A surface that places exposed aromatic rings beside charged side chains and open backbone groups poses a double problem: a binder has to cover the rings while accommodating their polar neighbours. The site studied here, on a thioesterase domain-containing protein from unclassified Chloroflexota, was of this kind. All structures and effects described were computed, and none was confirmed by experiment.

The target sequence was: MPGDFPHRLEIEVRFGDTDAMGHANNSRFLTYCESARIAYWEEATGERFALVTHGAEESLILADIRVAFRSPVYFGECLMVETRVGRIGRTSFTLEHRLTAHESPLGHARLVATAEGVQVLYDYATERPRSIPDDVIARLAAFEGRSLRG

The starting design, a 92-residue minibinder, was: RDFIEALDILRERIEALADKLPPKFVEKMLRLIEEVKEMLEEGEDVTKEHFKMVSKNFAERSMPKHAKAFEELVDRVLNGDYGDEDFEKLFR

Structure prediction before any mutation:
């Protein structure tokens, strides 16, 4: 998964992320990616992540996510979740995530997982996707340090 | 209920051994115990087997030479065996 990632989020693996198999449950990676996409959006756009319960007319909905698991990760280890925009369309864009474990006495530095999630700008009043505003695309492009449509 | 009591006893045993154990192991293990106690108090379904597996894996990776002794301490305490004088022997 080559290329630069402009955004990083550090997450410590807690007991609640694990199950009786002794490592982080695969389903918890969805939670790590959710935390990362929220942090990405707020830093890249300067806007708070919209929540329906606060009367928001639109929100960035996760329509689809694929996770590829490469290595288990254990209680007490720290993950670096790197996030970037992949493809961008009219009403949607992808976020790519690279999850790596830090080098520590608990384990060597390693690729733990990669993910790709489809983000859709969704209008709750019409119950339909909405076009991504040009000013949002421009802010994402500036944060990424590259053109996203070309 | 008895799980929470066992966790309190385990915390005390770890604190008593703190100068013989790696400081980062003690710190993270005490945090793990507190997290599990909070989960149990909130009504979450945490099993002793889940706790034992995580603590075993953490001890094996943190202090391989003492991991078996620590696993035995955890097993004894979680089974209600609170004998004081035996826990120091396990560390050797």
């Amino acid at each position: 998964m080559p290329g630069d990632f402009p955004h990083r989020l550090e997450i410590e693996v807690r007991f609640g992320d694990t199950d009786a198999m002794g490592h982080a449950n695969n389903s918890r990676f969805l939670t790590y990616c959710e935390s990362a996409r929220i942090a990405y959006w707020e830093e890249a756009t300067g806007e708070r992540f919209a929540l329906v319960t606060h009367g928001a007319e639109e929100s960035l909905i996760l329509a689809d996510i694929r996770v590829a698991f490469r290595s288990p990760v254990y209680f007490g280890e720290c993950l670096m979740v790197e996030t970037r925009v992949g493809r961008i369309g009219r009403t949607s864009f992808t976020l790519e995530h690279r999850l790596t474990a830090h080098e520590s006495p608990l384990g060597h530095a390693r690729l733990v997982a990669t993910a790709e999630g489809v983000q859709v700008l969704y209008d709750y009043a019409t119950e339909r996707p909405r076009s991504i505003p040009d000013d949002v695309i421009a802010r994402l492009a500036a944060f990424e340090g590259r053109s996203l449509r070309g | 209920r008895d799980f929470i009591e066992a966790l309190d006893i385990l915390r005390e045993r770890i604190e008593a051994l703190a100068d013989k154990l790696p400081p980062k192991f003690v710190e993270k293990m005490l945090r793990l115990i507190e997290e599990v106690k909070e989960m149990l108090e909130e009504g979450e379904d945490v099993t002793k087997e889940h706790f034992k597996m995580v603590s075993k894996n953490f001890a094996e990776r943190s202090m391989p030479k003492h991991a078996k002794a620590f696993e035995e301490l955890v097993d004894r305490v979680l089974n209600g065996d609170y004998g004081d004088e035996d826990f120091e022997k396990l560390f050797r």

Binder helices 2 and 3 lay across the target's Phe15 and Phe75, with Glu12 and Arg14 on one flank and Tyr74 and Leu106 on another. Each mutant was compared with the parent, the best design up to that point. Swaps always refer to binder residues.

The first mutant changed phenylalanine 58 to arginine, replacing a helix 3 ring that rested against the target's Phe75 and Leu106. This swap was predicted to weaken affinity greatly. No reliable bound arrangement emerged, probably because a charged group suited this nonpolar patch poorly.

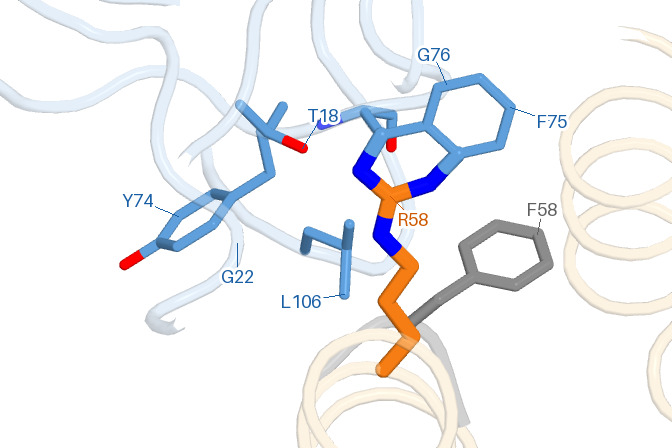
Phenylalanine 58 to arginine near target Tyr74, Phe75 and Leu106, with the old side chain gray, the new one orange and target residues blue. Dashes in these pictures mark polar contacts in a single prediction; some don't hold up in repeat predictions, and the text doesn't count them.

The next combined lysine 28 to arginine, phenylalanine 51 to tyrosine and valine 54 to tryptophan. Lys28 had formed a salt bridge with target Glu12 and a hydrogen bond to the Gly76 backbone, Phe51 had grazed target Phe15, and Val54 had touched both Phe15 and Phe75. Predicted affinity was severely compromised. The complex could not be modelled with confidence; crowding by tryptophan was plausible, but no swap could be singled out.

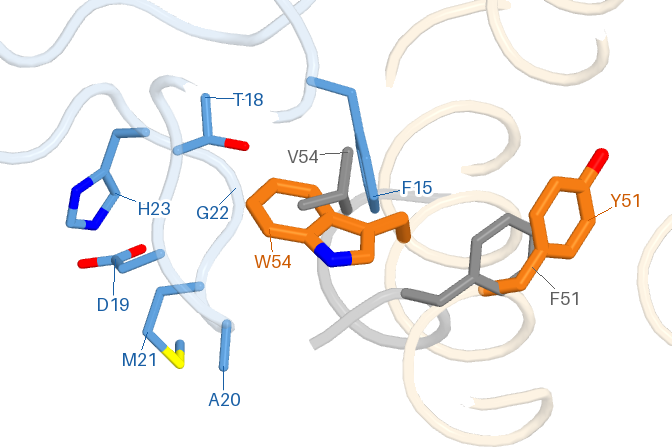
Valine 54 to tryptophan and phenylalanine 51 to tyrosine, beside target Phe15 and Thr18 through His23.

Lysine 28 to glutamine and valine 54 to threonine were then joined by arginine 61 to threonine. Arg61 had lain along target Tyr74 and Leu106, hydrogen bonding to the latter's backbone. The effect on modelled binding was a steep reduction. Gln28 only brushed Phe75, Thr61 retained just the side-on contact with Leu106, and Thr54 brought a hydroxyl to the two phenylalanines. Lost polar bonds and a less greasy centre may both have contributed.

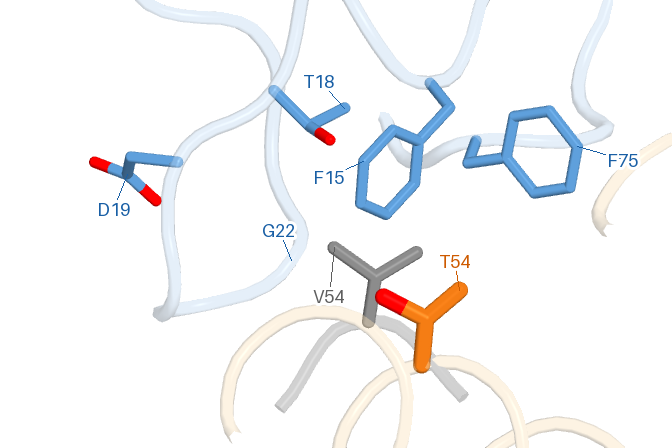
Valine 54 to threonine, with target Phe15, Thr18, Asp19 and Phe75.

Another mutant carried alanine 6 to glutamine, valine 36 to alanine and asparagine 57 to glutamine. Ala6 lay off the interface, Val36 touched target Phe15, and Asn57 skimmed Met21, Gly22 and Tyr74. With these swaps, recognition of the target was expected to improve, and all three entered the parent. Gln57 settled against Gly22 and Tyr74, Ala36 still met Phe15, and the binder's Phe51 now pressed against that ring too. Longer reach at 57 or extra room at 36 could have helped, though neither was tested alone.

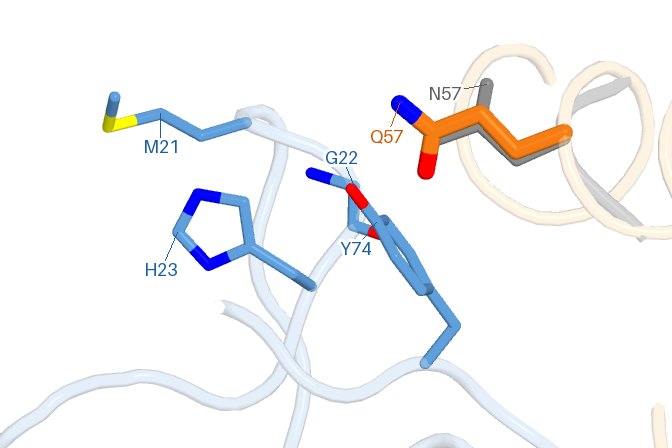
Asparagine 57 to glutamine, with target Met21, Gly22, His23 and Tyr74.

Glutamate 85 to threonine altered a loop residue with no lasting hold on the target. In the prediction, the binder appeared to bind about as tightly as before. Threonine made no contact either, and the swap was not kept.

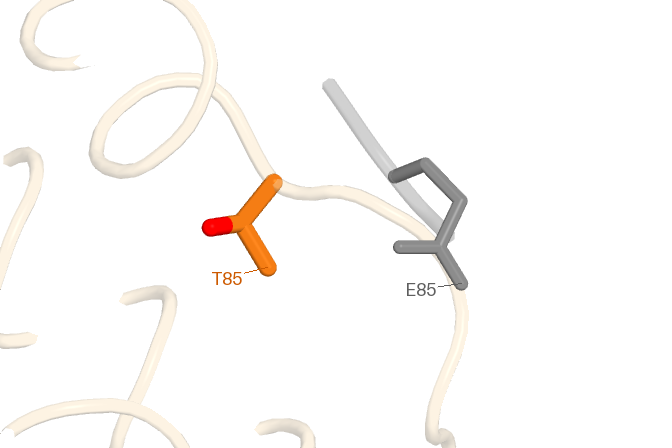
Glutamate 85 to threonine, with the old binder laid onto the new pose and no target residue near enough to draw.

Arginine 61 to lysine revisited the contact with target Tyr74 and Leu106. It left predicted affinity essentially as it was, and the parent stood. Lysine lay along both residues without the backbone hydrogen bond, suggesting that this bond was dispensable when a long side chain remained.

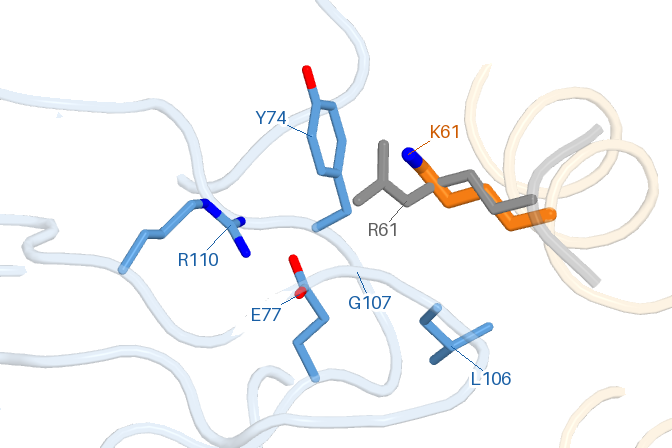
Arginine 61 to lysine, with target Tyr74, Glu77, Leu106 and Gly107.

Lysine 24 to leucine changed a helix 2 residue that had made no persistent contact. Computed affinity improved, and this mutant became the parent. Leu24 nestled against target Pro105 and Leu106, while the binder's Lys28 gained contact with Phe75. Leucine probably extended the interface by covering a nonpolar loop surface that lysine had left unused.

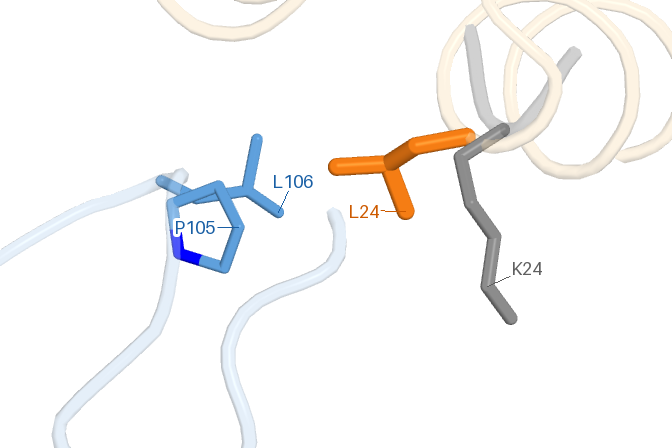
Lysine 24 to leucine, beside target Pro105 and Leu106.

Leucine 24 to phenylalanine was next combined with arginine 31 to serine and glutamate 35 to valine. Arg31, initially paired with target Glu12, had no stable partner in this parent, whereas Glu35 lay against Arg14 and Phe15, forming a salt bridge with the former and a hydrogen bond to the latter's backbone. Modelled binding fell sharply. Val35 touched only Phe15, Phe24 met Leu106 but missed Pro105, Ser31 stayed unengaged, and binder Lys28 lost its bond to Gly76. The missing carboxylate was a likely cause, although the swaps were confounded.

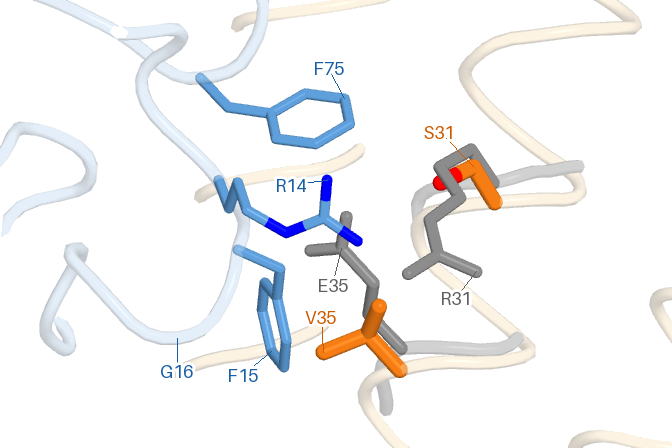
Glutamate 35 to valine and arginine 31 to serine, with target Arg14, Phe15, Gly16 and Phe75.

Methionine 39 to leucine replaced a side chain covering target Phe15 and Gly16. Recognition was expected to continue much as before, so methionine stayed. Leucine kept the Phe15 contact, apparently enough here, although it missed Gly16 and binder Lys28 slipped off Phe75.

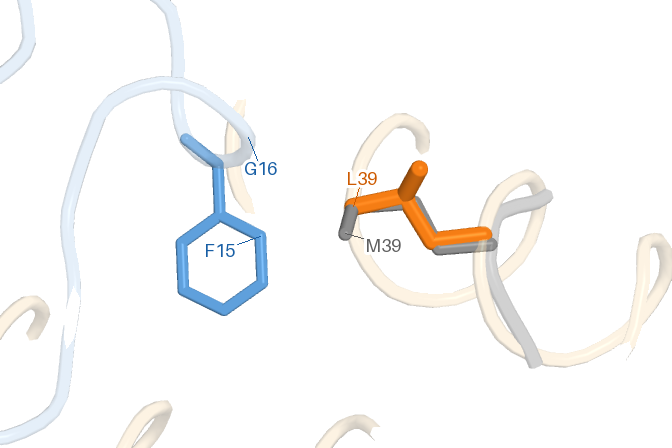
Methionine 39 to leucine, with target Phe15 and Gly16.

Glutamate 88 to leucine affected a helix 5 position outside the interface. The mutant appeared, by computation, to bind about as tightly as the parent and was set aside. Leucine found no partner, and a new bond from binder Glu35 to the target's Gly16 backbone brought no evident benefit.

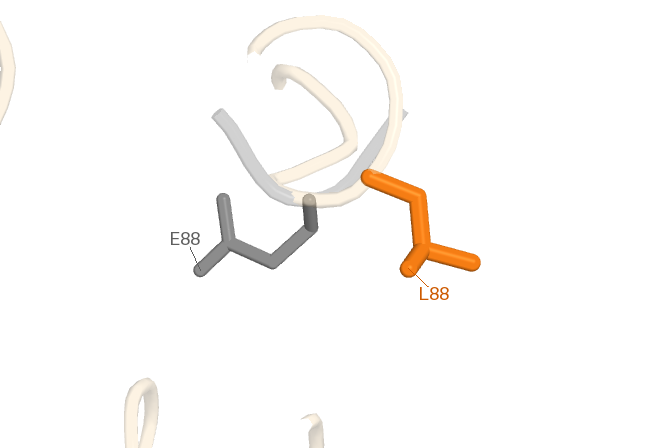
Glutamate 88 to leucine, with no target residue within drawing range.

Glutamate 35 to isoleucine removed, on its own, the group that engaged target Arg14 and the Phe15 backbone. This weakened predicted affinity drastically. Like valine, isoleucine touched only Phe15, and binder Lys28 again lost its bond to Gly76. Nonpolar contact seemingly could not replace the charge pair and hydrogen bond.

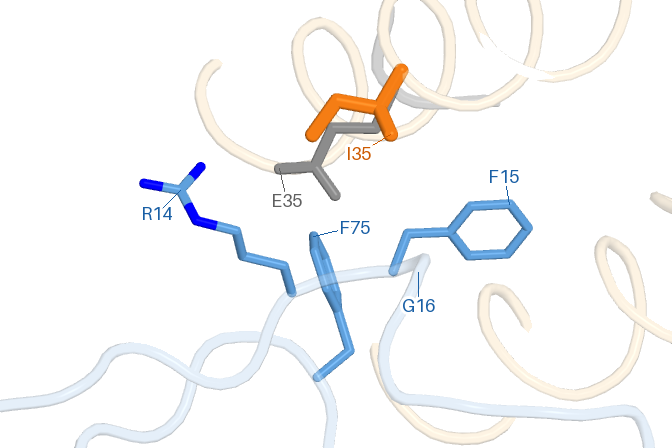
Glutamate 35 to isoleucine, with target Arg14, Phe15, Gly16 and Phe75.

Arginine 31 to leucine and glutamate 35 to aspartate were tried with histidine 50 to isoleucine. His50 had fitted against target Phe15, Thr18, Asp19 and Ala20, hydrogen bonding to both the side chain and backbone of Thr18. Computed affinity was heavily compromised. Asp35 preserved glutamate's interactions and Leu31 reached Arg14, but Ile50 touched only Phe15, and the binder's Lys28, Phe51 and Met53 each lost contact area. Losing histidine was the likeliest explanation, though not an isolated one.

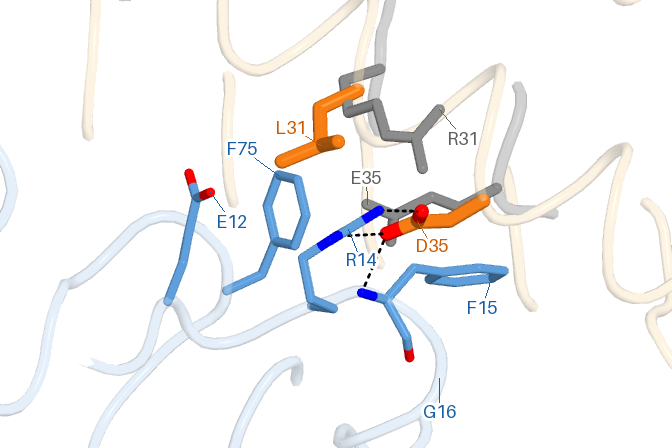
Glutamate 35 to aspartate and arginine 31 to leucine, with target Glu12, Arg14, Phe15 and Phe75.

Serine 62 to alanine changed a residue at the fringe of target Leu106. It did essentially nothing to modelled binding and was not retained. Alanine was equally peripheral, and small shifts at binder Glu35 and Gln57 had no evident net effect.

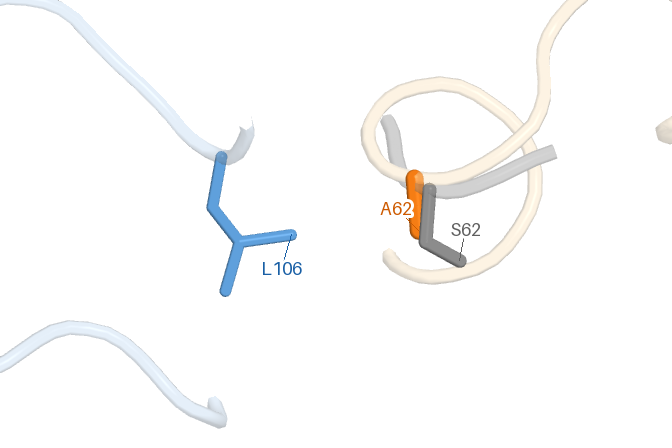
Serine 62 to alanine, near target Leu106.

Leucine 32 to asparagine altered a side chain seated against target Phe15 and Phe75. Recognition was predicted to deteriorate markedly. Asparagine still met both rings, but binder Leu24, Lys28 and His50 lost contacts with Leu106, Phe75 and Thr18, respectively. Burying an amide against aromatic surfaces probably cost hydration without adequate compensation.

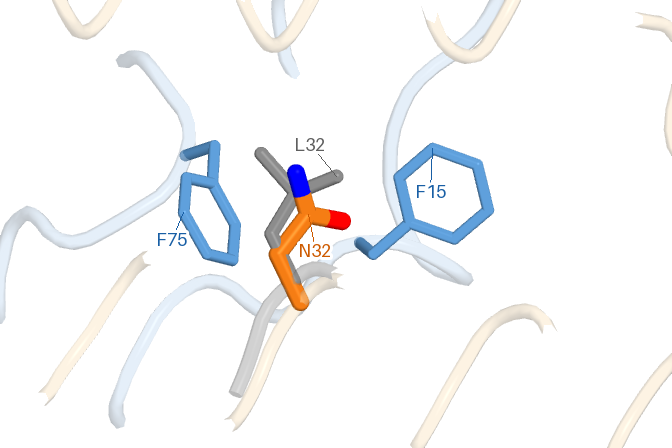
Leucine 32 to asparagine, with target Phe15 and Phe75.

Arginine 1 to serine and isoleucine 14 to valine, both away from the interface, accompanied a repeat of serine 62 to alanine beside target Leu106. The binder was modelled as binding about as tightly, and the parent remained. None of the new residues gained a contact, and added hydrogen bonds from binder Glu35 to Gly16 and Arg61 to Tyr74 made no apparent difference.

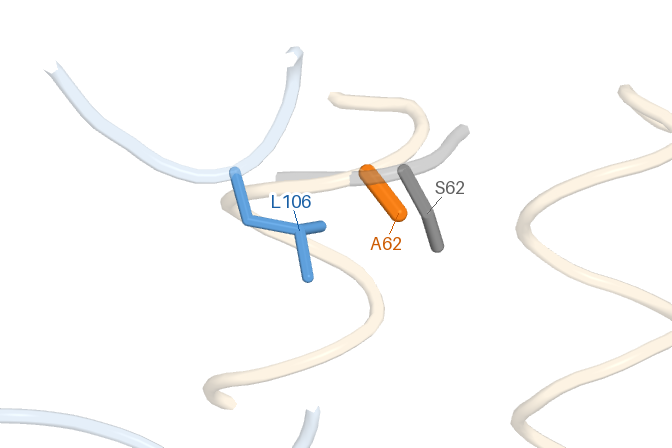
Serine 62 to alanine in the triple mutant, near target Leu106.

Histidine 50 to glutamine changed the residue lying along the target's Thr18 to Ala20 loop. The swap weakened predicted affinity. Glutamine kept the Phe15 contact and the bond to the Thr18 backbone, but lost the side-chain bond and the close fit to the loop, while binder Met53 left Ala20. Together with the isoleucine mutant, this suggested that histidine's flat shape and polarity both mattered.

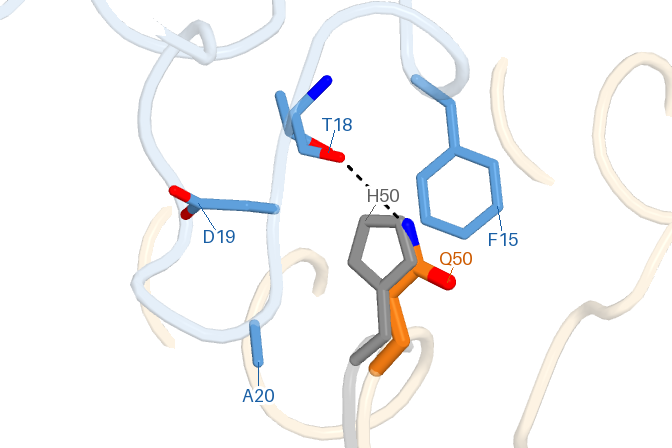
Histidine 50 to glutamine, with target Phe15, Thr18, Asp19 and Ala20.

The best design overall carried Gln6, Leu24, Ala36 and Gln57. It had a confidently modelled interface and was predicted to bind better than the starting design.

Its sequence was: RDFIEQLDILRERIEALADKLPPLFVEKMLRLIEEAKEMLEEGEDVTKEHFKMVSKQFAERSMPKHAKAFEELVDRVLNGDYGDEDFEKLFR

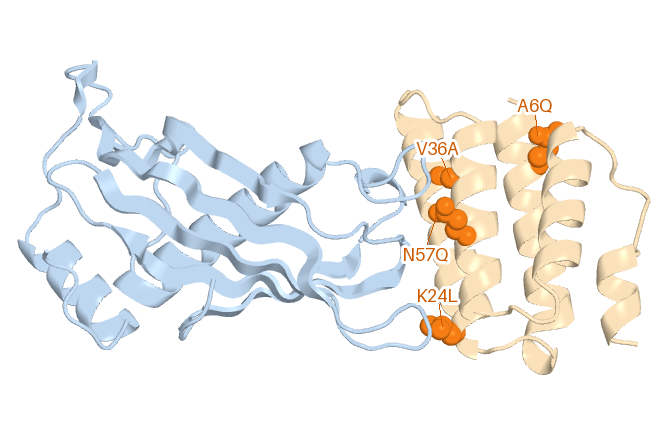
The final complex, with the target pale blue, the binder pale orange and side chains that differ from the start as orange spheres.

Overall, the predictions favored a nonpolar centre with precisely matched polar edges. Binder Leu32 and Phe58 carried that centre over target Phe15, Phe75 and Leu106, supported by Val54 and by methionine or leucine at 39, while Leu24 extended it to Pro105. At the edges, the models preferred a carboxylate at binder position 35 for target Arg14 and histidine at 50 for the Thr18 loop. Arginine or lysine served at 61, while Lys28 opposite target Glu12 and Gln57 beside Tyr74 were supported only by combined swaps. The changes to avoid were polar or charged groups at 32 and 58, nonpolar replacements at 35 and loss of the ring at 50; swaps confined to positions away from the interface offered no predicted gain.